A helical minibinder against an actinomycete gamma-glutamylcyclotransferase

The binder covered a patch of target surface formed by an exposed loop, a short helical stretch and one face of a helix near the C-terminus. The patch mixed aromatic and other nonpolar side chains with charged ones. The target was a gamma-glutamylcyclotransferase family protein from Actinomycetes, possibly a single domain of it.

Target sequence: MSHDRPRLAQAPQRLFVYGSLTFPGVLAVLLGRVPQLTPGAATGWRAAALRDRLFPGLVPAAGGGSPQVVKGQVVAGLSAAEWAILDDFEGPLYDLRRLRLDDGTTAHAYVCTADTLVLDTDWDRAAFAAGHLSSYLSMCSGWLARSTVPGA

Starting binder, 94 residues: GERRAEREQEAADRLRYTLGRNRLSRAFRAFEERLAGPEHRELLARVRELRRELEAVRELPLIEGLRRIDSIDRRIYKIYFNNYMLYPGLEQYF

Folding the sequences together gives this model.
Amino acid sequence: MSHDRPRLAQAPQRLFVYGSLTFPGVLAVLLGRVPQLTPGAATGWRAAALRDRLFPGLVPAAGGGSPQVVKGQVVAGLSAAEWAILDDFEGPLYDLRRLRLDDGTTAHAYVCTADTLVLDTDWDRAAFAAGHLSSYLSMCSGWLARSTVPGA
Amino acid sequence: GERRAEREQEAADRLRYTLGRNRLSRAFRAFEERLAGPEHRELLARVRELRRELEAVRELPLIEGLRRIDSIDRRIYKIYFNNYMLYPGLEQYF
């Protein structure tokens, strides 16, 4: 049986977010509600700045020295329609992978596969919030208005 | 009754077609101006492919043309969104 969204064939339950989806306002625009959010962290990963993008990419941290930890939120209770919206929103720069979080639980996360876009600097969430979040919310609204996902 | 409603719907569809095509034509021109540098060659090629699709819409029946315009709009908006830092001032086309 073919699936319209191959990444979702894994039947993911929990989503670890680390970039723009950590903002409740972004989730509210995209989903019409703020789903359950709880803090989460993943050792061995970093939220890298991406060339010419407002949003980050999750990539393995470089070896050596102290291990890096990426902090984010675990999103729970997403419906199938809500998963479809978020999967379509994330698009082709990412793969959906299962991660072990620092509390020992498992969640899926969108991991960046576009290696040539990944910068050596980490994404600056506070700078994004201060300088770009308002425009980003407008862009999310524009994206949603154009979405073909049922229920969007 | 129904003939009048059908004519009114067709007129609305033709207006939407004209406005949509003109807006996207302006957007594509603006995108291509931003992407003129050699560092943007791959992205420019994607944008030009969509522009060629838009030019071909004129050969389609009205309803099929409208669907194609909507598809092109979604795809160029995604490029705009994902590359926002390259396109200051393009918001007005979306």

The loop ran from the target's Asp52 to Phe55, the short stretch from Asp88 to Glu90, and the helical face from His132 to Arg146. The binder met them mainly with its third helix. Each round altered the best design so far, and all changes were to the binder. Structures and shifts in binding alike came from a computer model that scored predicted interfaces, not from measurements.

Round 1 made the changes Asn82→Arg and Phe94→Ile, and predicted binding was weaker. Arg82 left the target's Phe55 and hydrogen-bonded to the backbone of its Asp88 and Phe89, while binder Lys78 gained a salt bridge to Asp88. At the binder's tail, Ile94 kept a backbone hydrogen bond to the target's Arg146 but no longer lay against it. The lost packing may have outweighed the new polar contacts. The starting design stayed.

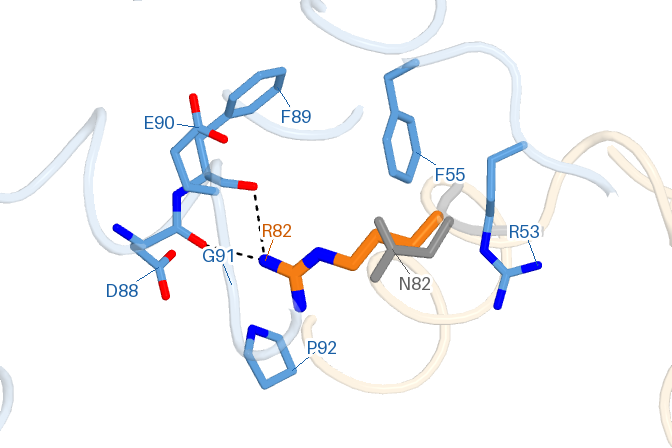
Asn82→Arg near the target's Arg53, Phe55, Asp88 and Phe89, with the old side chain gray, the new one orange and target residues blue. In every panel, a dashed line is a polar contact in that particular model; a bond that most other predictions lack is treated as absent in the text.

With Lys78→Arg and Pro88→Arg in round 2, the modelled interface improved. Lys78 had only grazed the target's Pro92, whereas Arg78 hydrogen-bonded to the backbone of the target's Asp88 and Phe89. Arginine's broad guanidinium group can donate to several carbonyl oxygens at once. Binder Phe81 also gained contact with the target's Phe55. Position 88 of the binder made no lasting contact before or after, so Arg78 was the likelier cause. Both changes were carried forward.

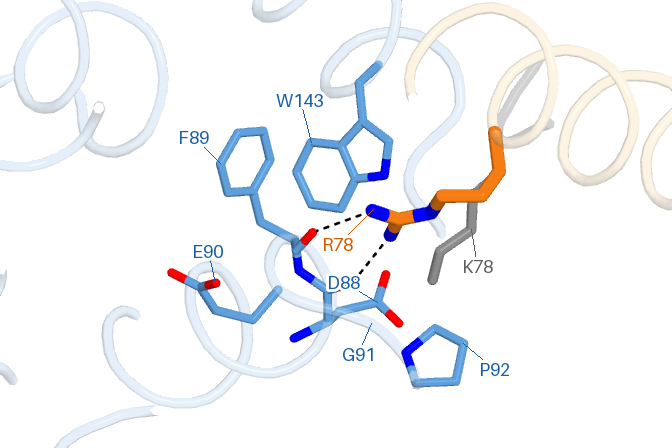
Lys78→Arg beside the target's Asp88, Phe89 and Glu90.

Round 3 combined Tyr77→Phe, Arg78→Lys and Asn82→Asp, and was inferior by the score. Phe77 stayed against the target's helix but lacked the hydroxyl that had bonded to the backbone of Met139. Lys78 gave up both of arginine's hydrogen bonds, and Asp82 kept a backbone bond to the target's Arg53 without packing against it. Undoing Arg78 was a plausible cause, though it was not isolated. Nothing was kept.

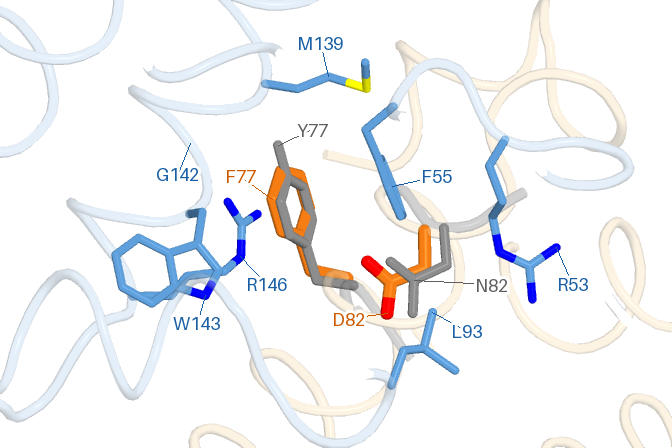
Tyr77→Phe and Asn82→Asp, with the target's Arg53, Phe55, Met139 and Trp143.

In round 4, Arg23→Asp, Arg78→Lys, Asn83→Ser and Phe94→Met left predicted binding greatly reduced. Asp23 removed a positive charge near the target's Arg146, but Ser83 lost the hydrogen bond to its Arg53, and Met94 lost hold of Arg146. The binder shifted, bringing Lys78 against the target's Met139 and Trp143 and pulling Phe81 off its Phe55 and Phe89. A new salt bridge from binder Glu42 to Arg53 evidently did not compensate, and the variant was dropped.

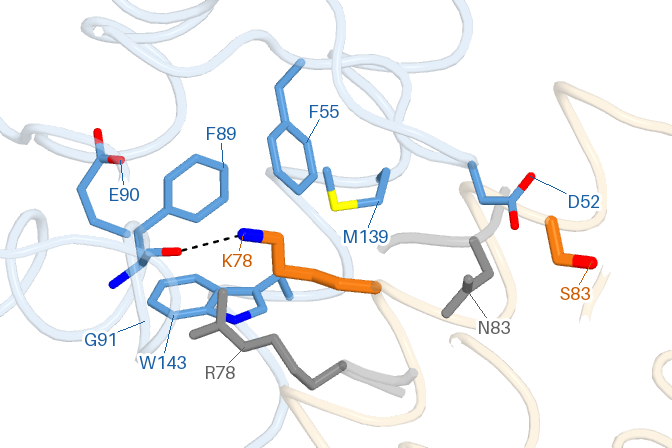
Arg78→Lys and Asn83→Ser, with the target's Asp52, Phe89, Met139 and Trp143.

Round 5 brought Asn82→Asp, Asn83→Tyr and Met85→Ile, and predicted binding was stronger. All three faced the target's loop. Asp82 traded contact with Arg53 for Phe55. Tyr83 kept the hydrogen bond to Arg53 and added packing, as an aromatic ring can along an arginine. Where Met85 had touched the target's Leu54 and His132, the branched Ile85 nestled against Asp52, Arg53 and Leu54. Binder Arg78 also gained a bond to the backbone of the target's Glu90. A closer fit to the loop probably helped, and the three changes went forward together.

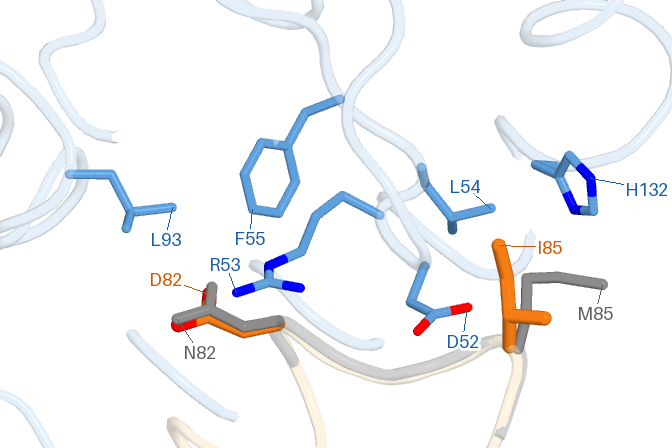
Met85→Ile and Asn82→Asp along the target's loop from Asp52 to Phe55.

After Asp73→Ala, Asp82→Glu, Ile85→Glu and Phe94→Asn in round 6, the modelled interface deteriorated sharply. No reliable placement of the binder emerged, so only the old contacts offered clues. Alanine could not replace Asp73's salt bridge to the target's Arg146, and Asn94 had no ring to lay on that residue. Glu85 put a negative charge where isoleucine had met the target's Asp52 and Leu54. The round 5 design stood.

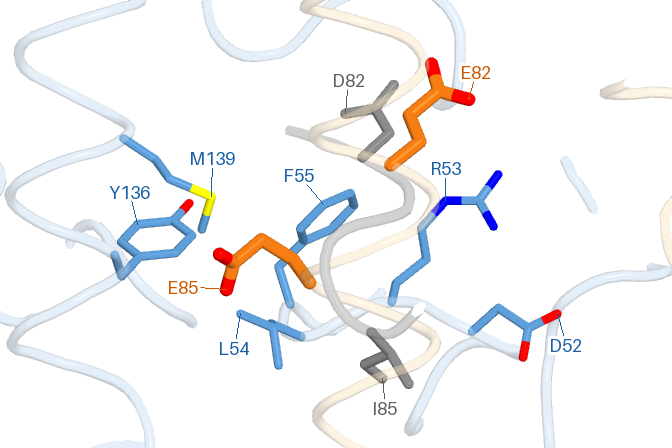
Ile85→Glu and Asp82→Glu near the target's Asp52, Arg53, Leu54 and Phe55, with the variant laid onto the earlier pose.

Round 7, Tyr77→Ser with Arg78→Lys, was far inferior by the score and gave no dependable binding position. Tyr77 had covered the target's Met139, Gly142, Trp143 and Arg146. A glycine leaves a hollow on a helix surface, which a ring can fill and serine cannot. Since earlier designs had docked with Lys78, losing the ring was probably the larger harm. Both changes were discarded.

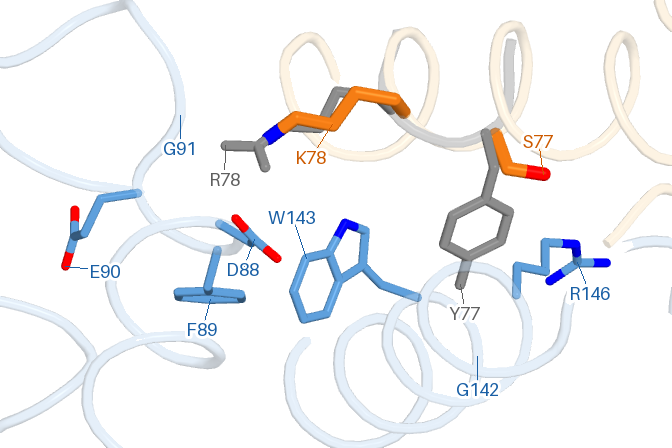
Tyr77→Ser and Arg78→Lys, with the target's Asp88, Phe89, Gly142 and Trp143.

Tyr77→Glu, Phe81→Tyr, Asp82→Glu and Phe94→Tyr made predicted binding much weaker in round 8. The model could not settle on an arrangement. Phe81 had sat among the target's Phe55, Phe89, Tyr136, Met139 and Cys140, a largely nonpolar pocket where an added hydroxyl might find neither room nor a partner. Glu77 also replaced a packed ring with a charge. The blame could not be divided, and none of the changes survived.

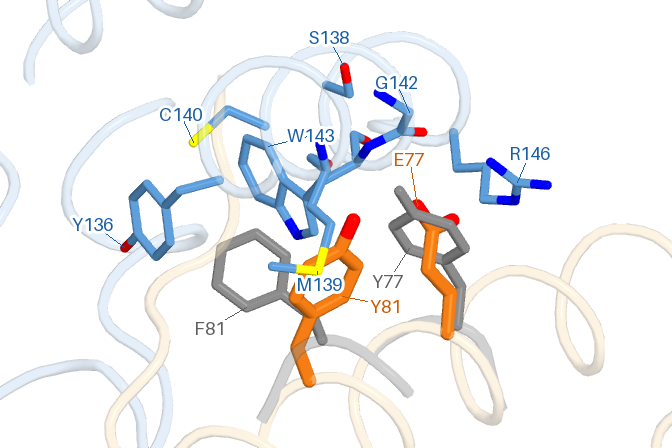
Phe81→Tyr and Tyr77→Glu near the target's Tyr136, Met139, Cys140 and Trp143, with the variant laid onto the earlier pose.

Round 9 introduced Asp73→Thr, Tyr77→Phe, Arg78→His and Phe81→Leu, and predicted binding was severely reduced. The binder's position was again uncertain. Threonine lacked the charge to pair with the target's Arg146, histidine was probably too short to reach the backbone that Arg78 had held, and leucine offered less surface to the pocket. The best design so far was retained.

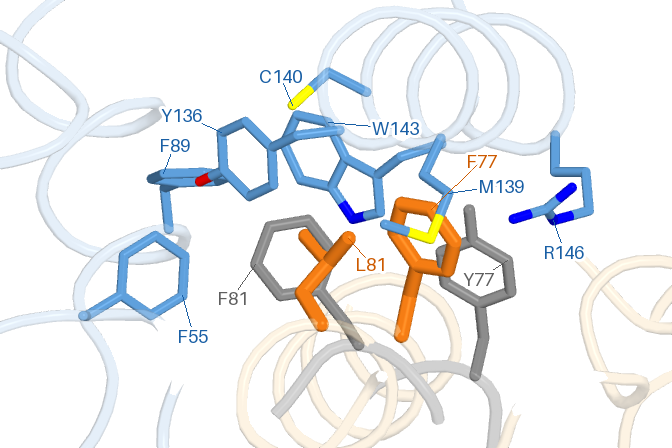
Phe81→Leu and Tyr77→Phe, with the target's Phe55, Phe89, Met139 and Trp143.

For Phe81→Val and Arg88→His in round 10, the score was far inferior, with no trustworthy docking. Binder Arg88 had merely brushed the target's His132, while Phe81 had filled the pocket. This pointed to position 81, where the small valine would presumably leave a cavity. The pair was rejected.

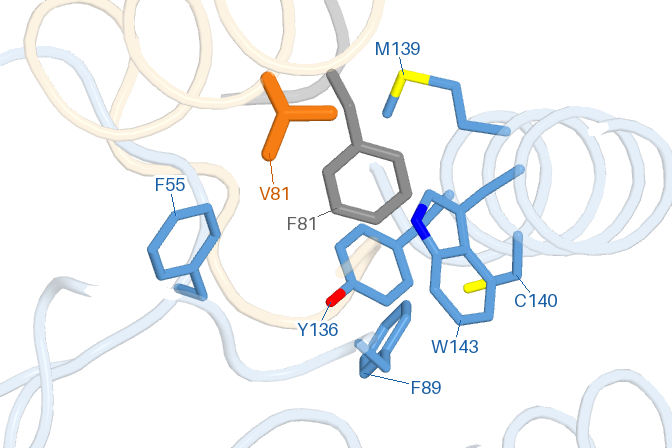
Phe81→Val among the target's Phe55, Phe89, Tyr136 and Met139, with the variant laid onto the earlier pose.

Round 11 joined Gly37→Thr, Arg67→Glu, Tyr77→Phe and Tyr87→Leu, and predicted binding was improved. Only position 77 had steady contact with the target. Phe77 covered the same four residues as tyrosine without the hydrogen bond to Met139, suggesting that the ring mattered more than the hydroxyl. Binder Leu86 gained contact with the target's Asp52, but Arg74, Arg78 and Phe81 lost their respective contacts with its Thr148, Glu90 and Phe55. The contacts did not explain the gain. All four changes entered the best design so far.

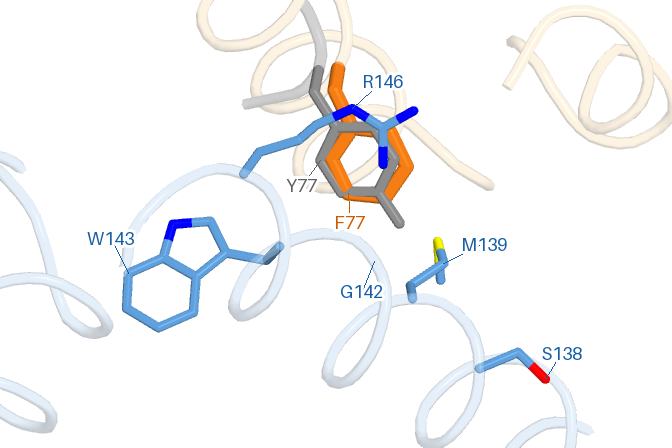
Tyr77→Phe against the target's Met139, Gly142, Trp143 and Arg146.

Phe81→Asn, Asp82→Lys and Phe94→Asn followed in round 12, and the modelled interface deteriorated badly. No convincing complex formed. Two packed rings had become small polar amides, and Lys82 may have brought a positive charge near the target's Arg53. Asparagine seemed especially ill suited to the pocket around position 81. The round 11 design remained.

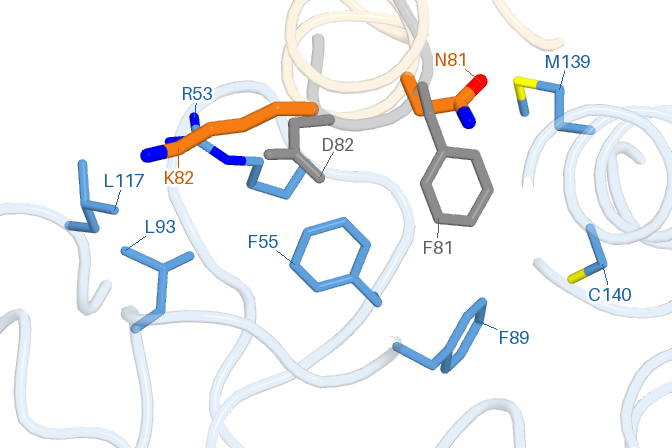
Phe81→Asn and Asp82→Lys near the target's Arg53, Phe55, Phe89 and Met139, with the variant laid onto the earlier pose.

In round 13, Arg74→Lys, Tyr84→His and Ile85→Pro left predicted binding essentially unchanged. Lys74 still lay against the target's Arg146, and Pro85 touched the same loop residues as isoleucine. His84 retained the target's Leu54 and Met139 but lost tyrosine's packing and hydrogen bond with Ser135. Binder Asp82 gained a backbone bond to the target's Arg53, while Phe81 lost touch with its Cys140. With most packing preserved, these positions appeared fairly tolerant, but the changes were not adopted.

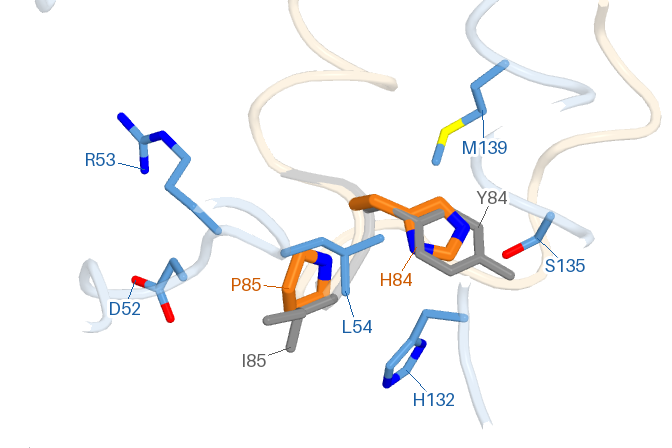
Tyr84→His and Ile85→Pro beside the target's Asp52, Leu54, Ser135 and Met139.

Predicted binding was far weaker with Arg74→Lys, Phe77→Ile and Phe94→Tyr in round 14, and the binder found no secure placement. Lys74 had just been tolerated, which shifted suspicion to the other two changes. Isoleucine is nonpolar but may not reproduce a flat ring's fit over the target's Gly142 and Trp143, and Tyr94 may have disturbed the contact with its Arg146. The variant was set aside.

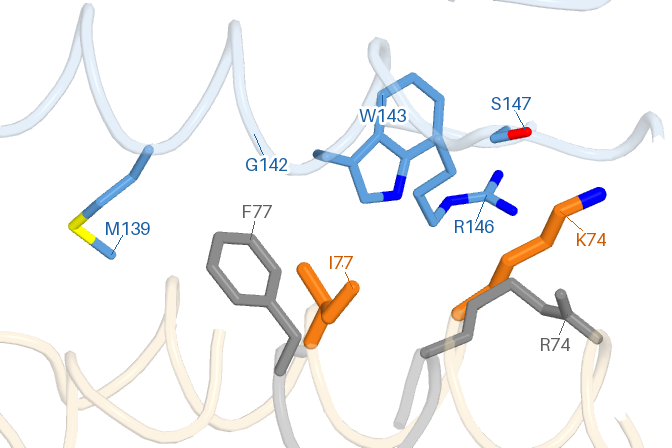
Phe77→Ile and Arg74→Lys near the target's Gly142, Trp143 and Arg146.

Round 15 tried Arg74→Asn, Phe77→Gln and Phe94→Trp, which proved far inferior by the score. The docking was too uncertain to read. All three original side chains had rested on the target's Arg146, and shorter, more polar and bulkier replacements, respectively, may have broken up that cluster. None was carried forward.

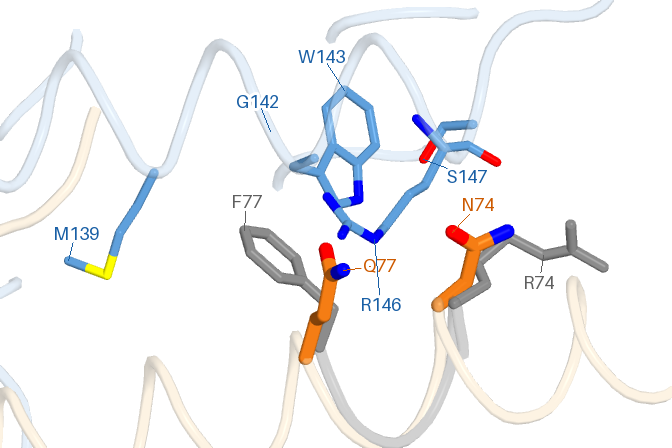
Phe77→Gln and Arg74→Asn near the target's Met139, Trp143 and Arg146, with the variant laid onto the earlier pose.

With Phe77→Lys, Asp82→Arg, Tyr84→Pro and Ile85→Asp in round 16, the modelled interface deteriorated greatly. The binder took a different position, with Lys77 against the target's Pro92, Arg82 skimming its His3, and Pro84 and Asp85 out of steady contact. Three packing side chains had gone, and proline may also have distorted the helix. These changes were dropped too.

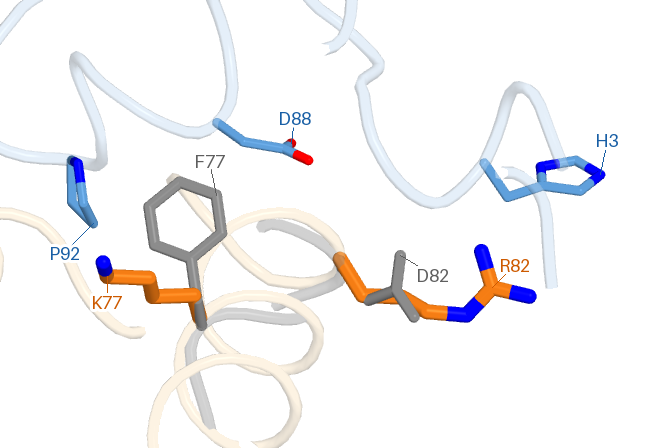
Phe77→Lys and Asp82→Arg with the target's His3, Asp88 and Pro92, the old binder laid onto the new pose.

The round 11 design was the best overall, far superior to the start by the score and with a confidently predicted interface. It carried Gly37→Thr, Arg67→Glu, Tyr77→Phe, Lys78→Arg, Asn82→Asp, Asn83→Tyr, Met85→Ile, Tyr87→Leu and Pro88→Arg.

Final binder: GERRAEREQEAADRLRYTLGRNRLSRAFRAFEERLATPEHRELLARVRELRRELEAVRELPLIEGLERIDSIDRRIFRIYFDYYILLRGLEQYF

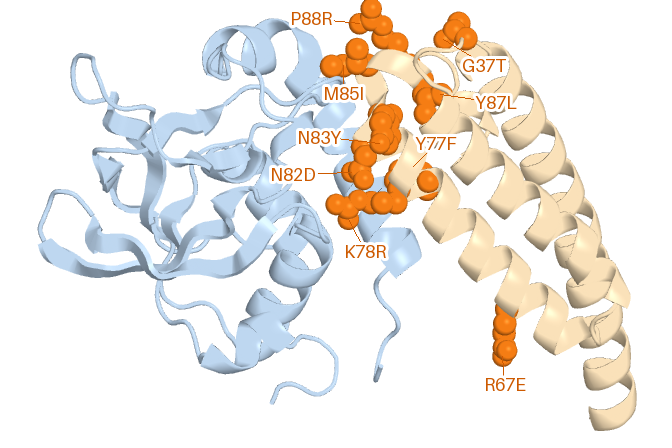
The whole final complex, with the target pale blue, the binder pale orange and side chains that differ from the start as orange spheres.

The predictions favored two aromatic anchors on the binder's third helix: Phe or Tyr at 77 over the target's Gly142 and Trp143, and Phe at 81 among its Phe89, Tyr136, Met139 and Cys140. Between them, they favored Arg78 bonding to the backbone of the target's Asp88 and Phe89. The target's loop was best met by Tyr83 on Arg53, a ring at 84 on Leu54 and a nonpolar residue at 85, with Asp82 alongside. Its Arg146 was held by the binder's Asp73, a long side chain at 74 and Phe94.

The predictions argued against nonaromatic residues at 77, any tested replacement of Phe81 or Phe94, acids at 85 and removal of the charge at 73. Because changes always came in groups, these preferences remained inferences, best supported at the two aromatic anchors.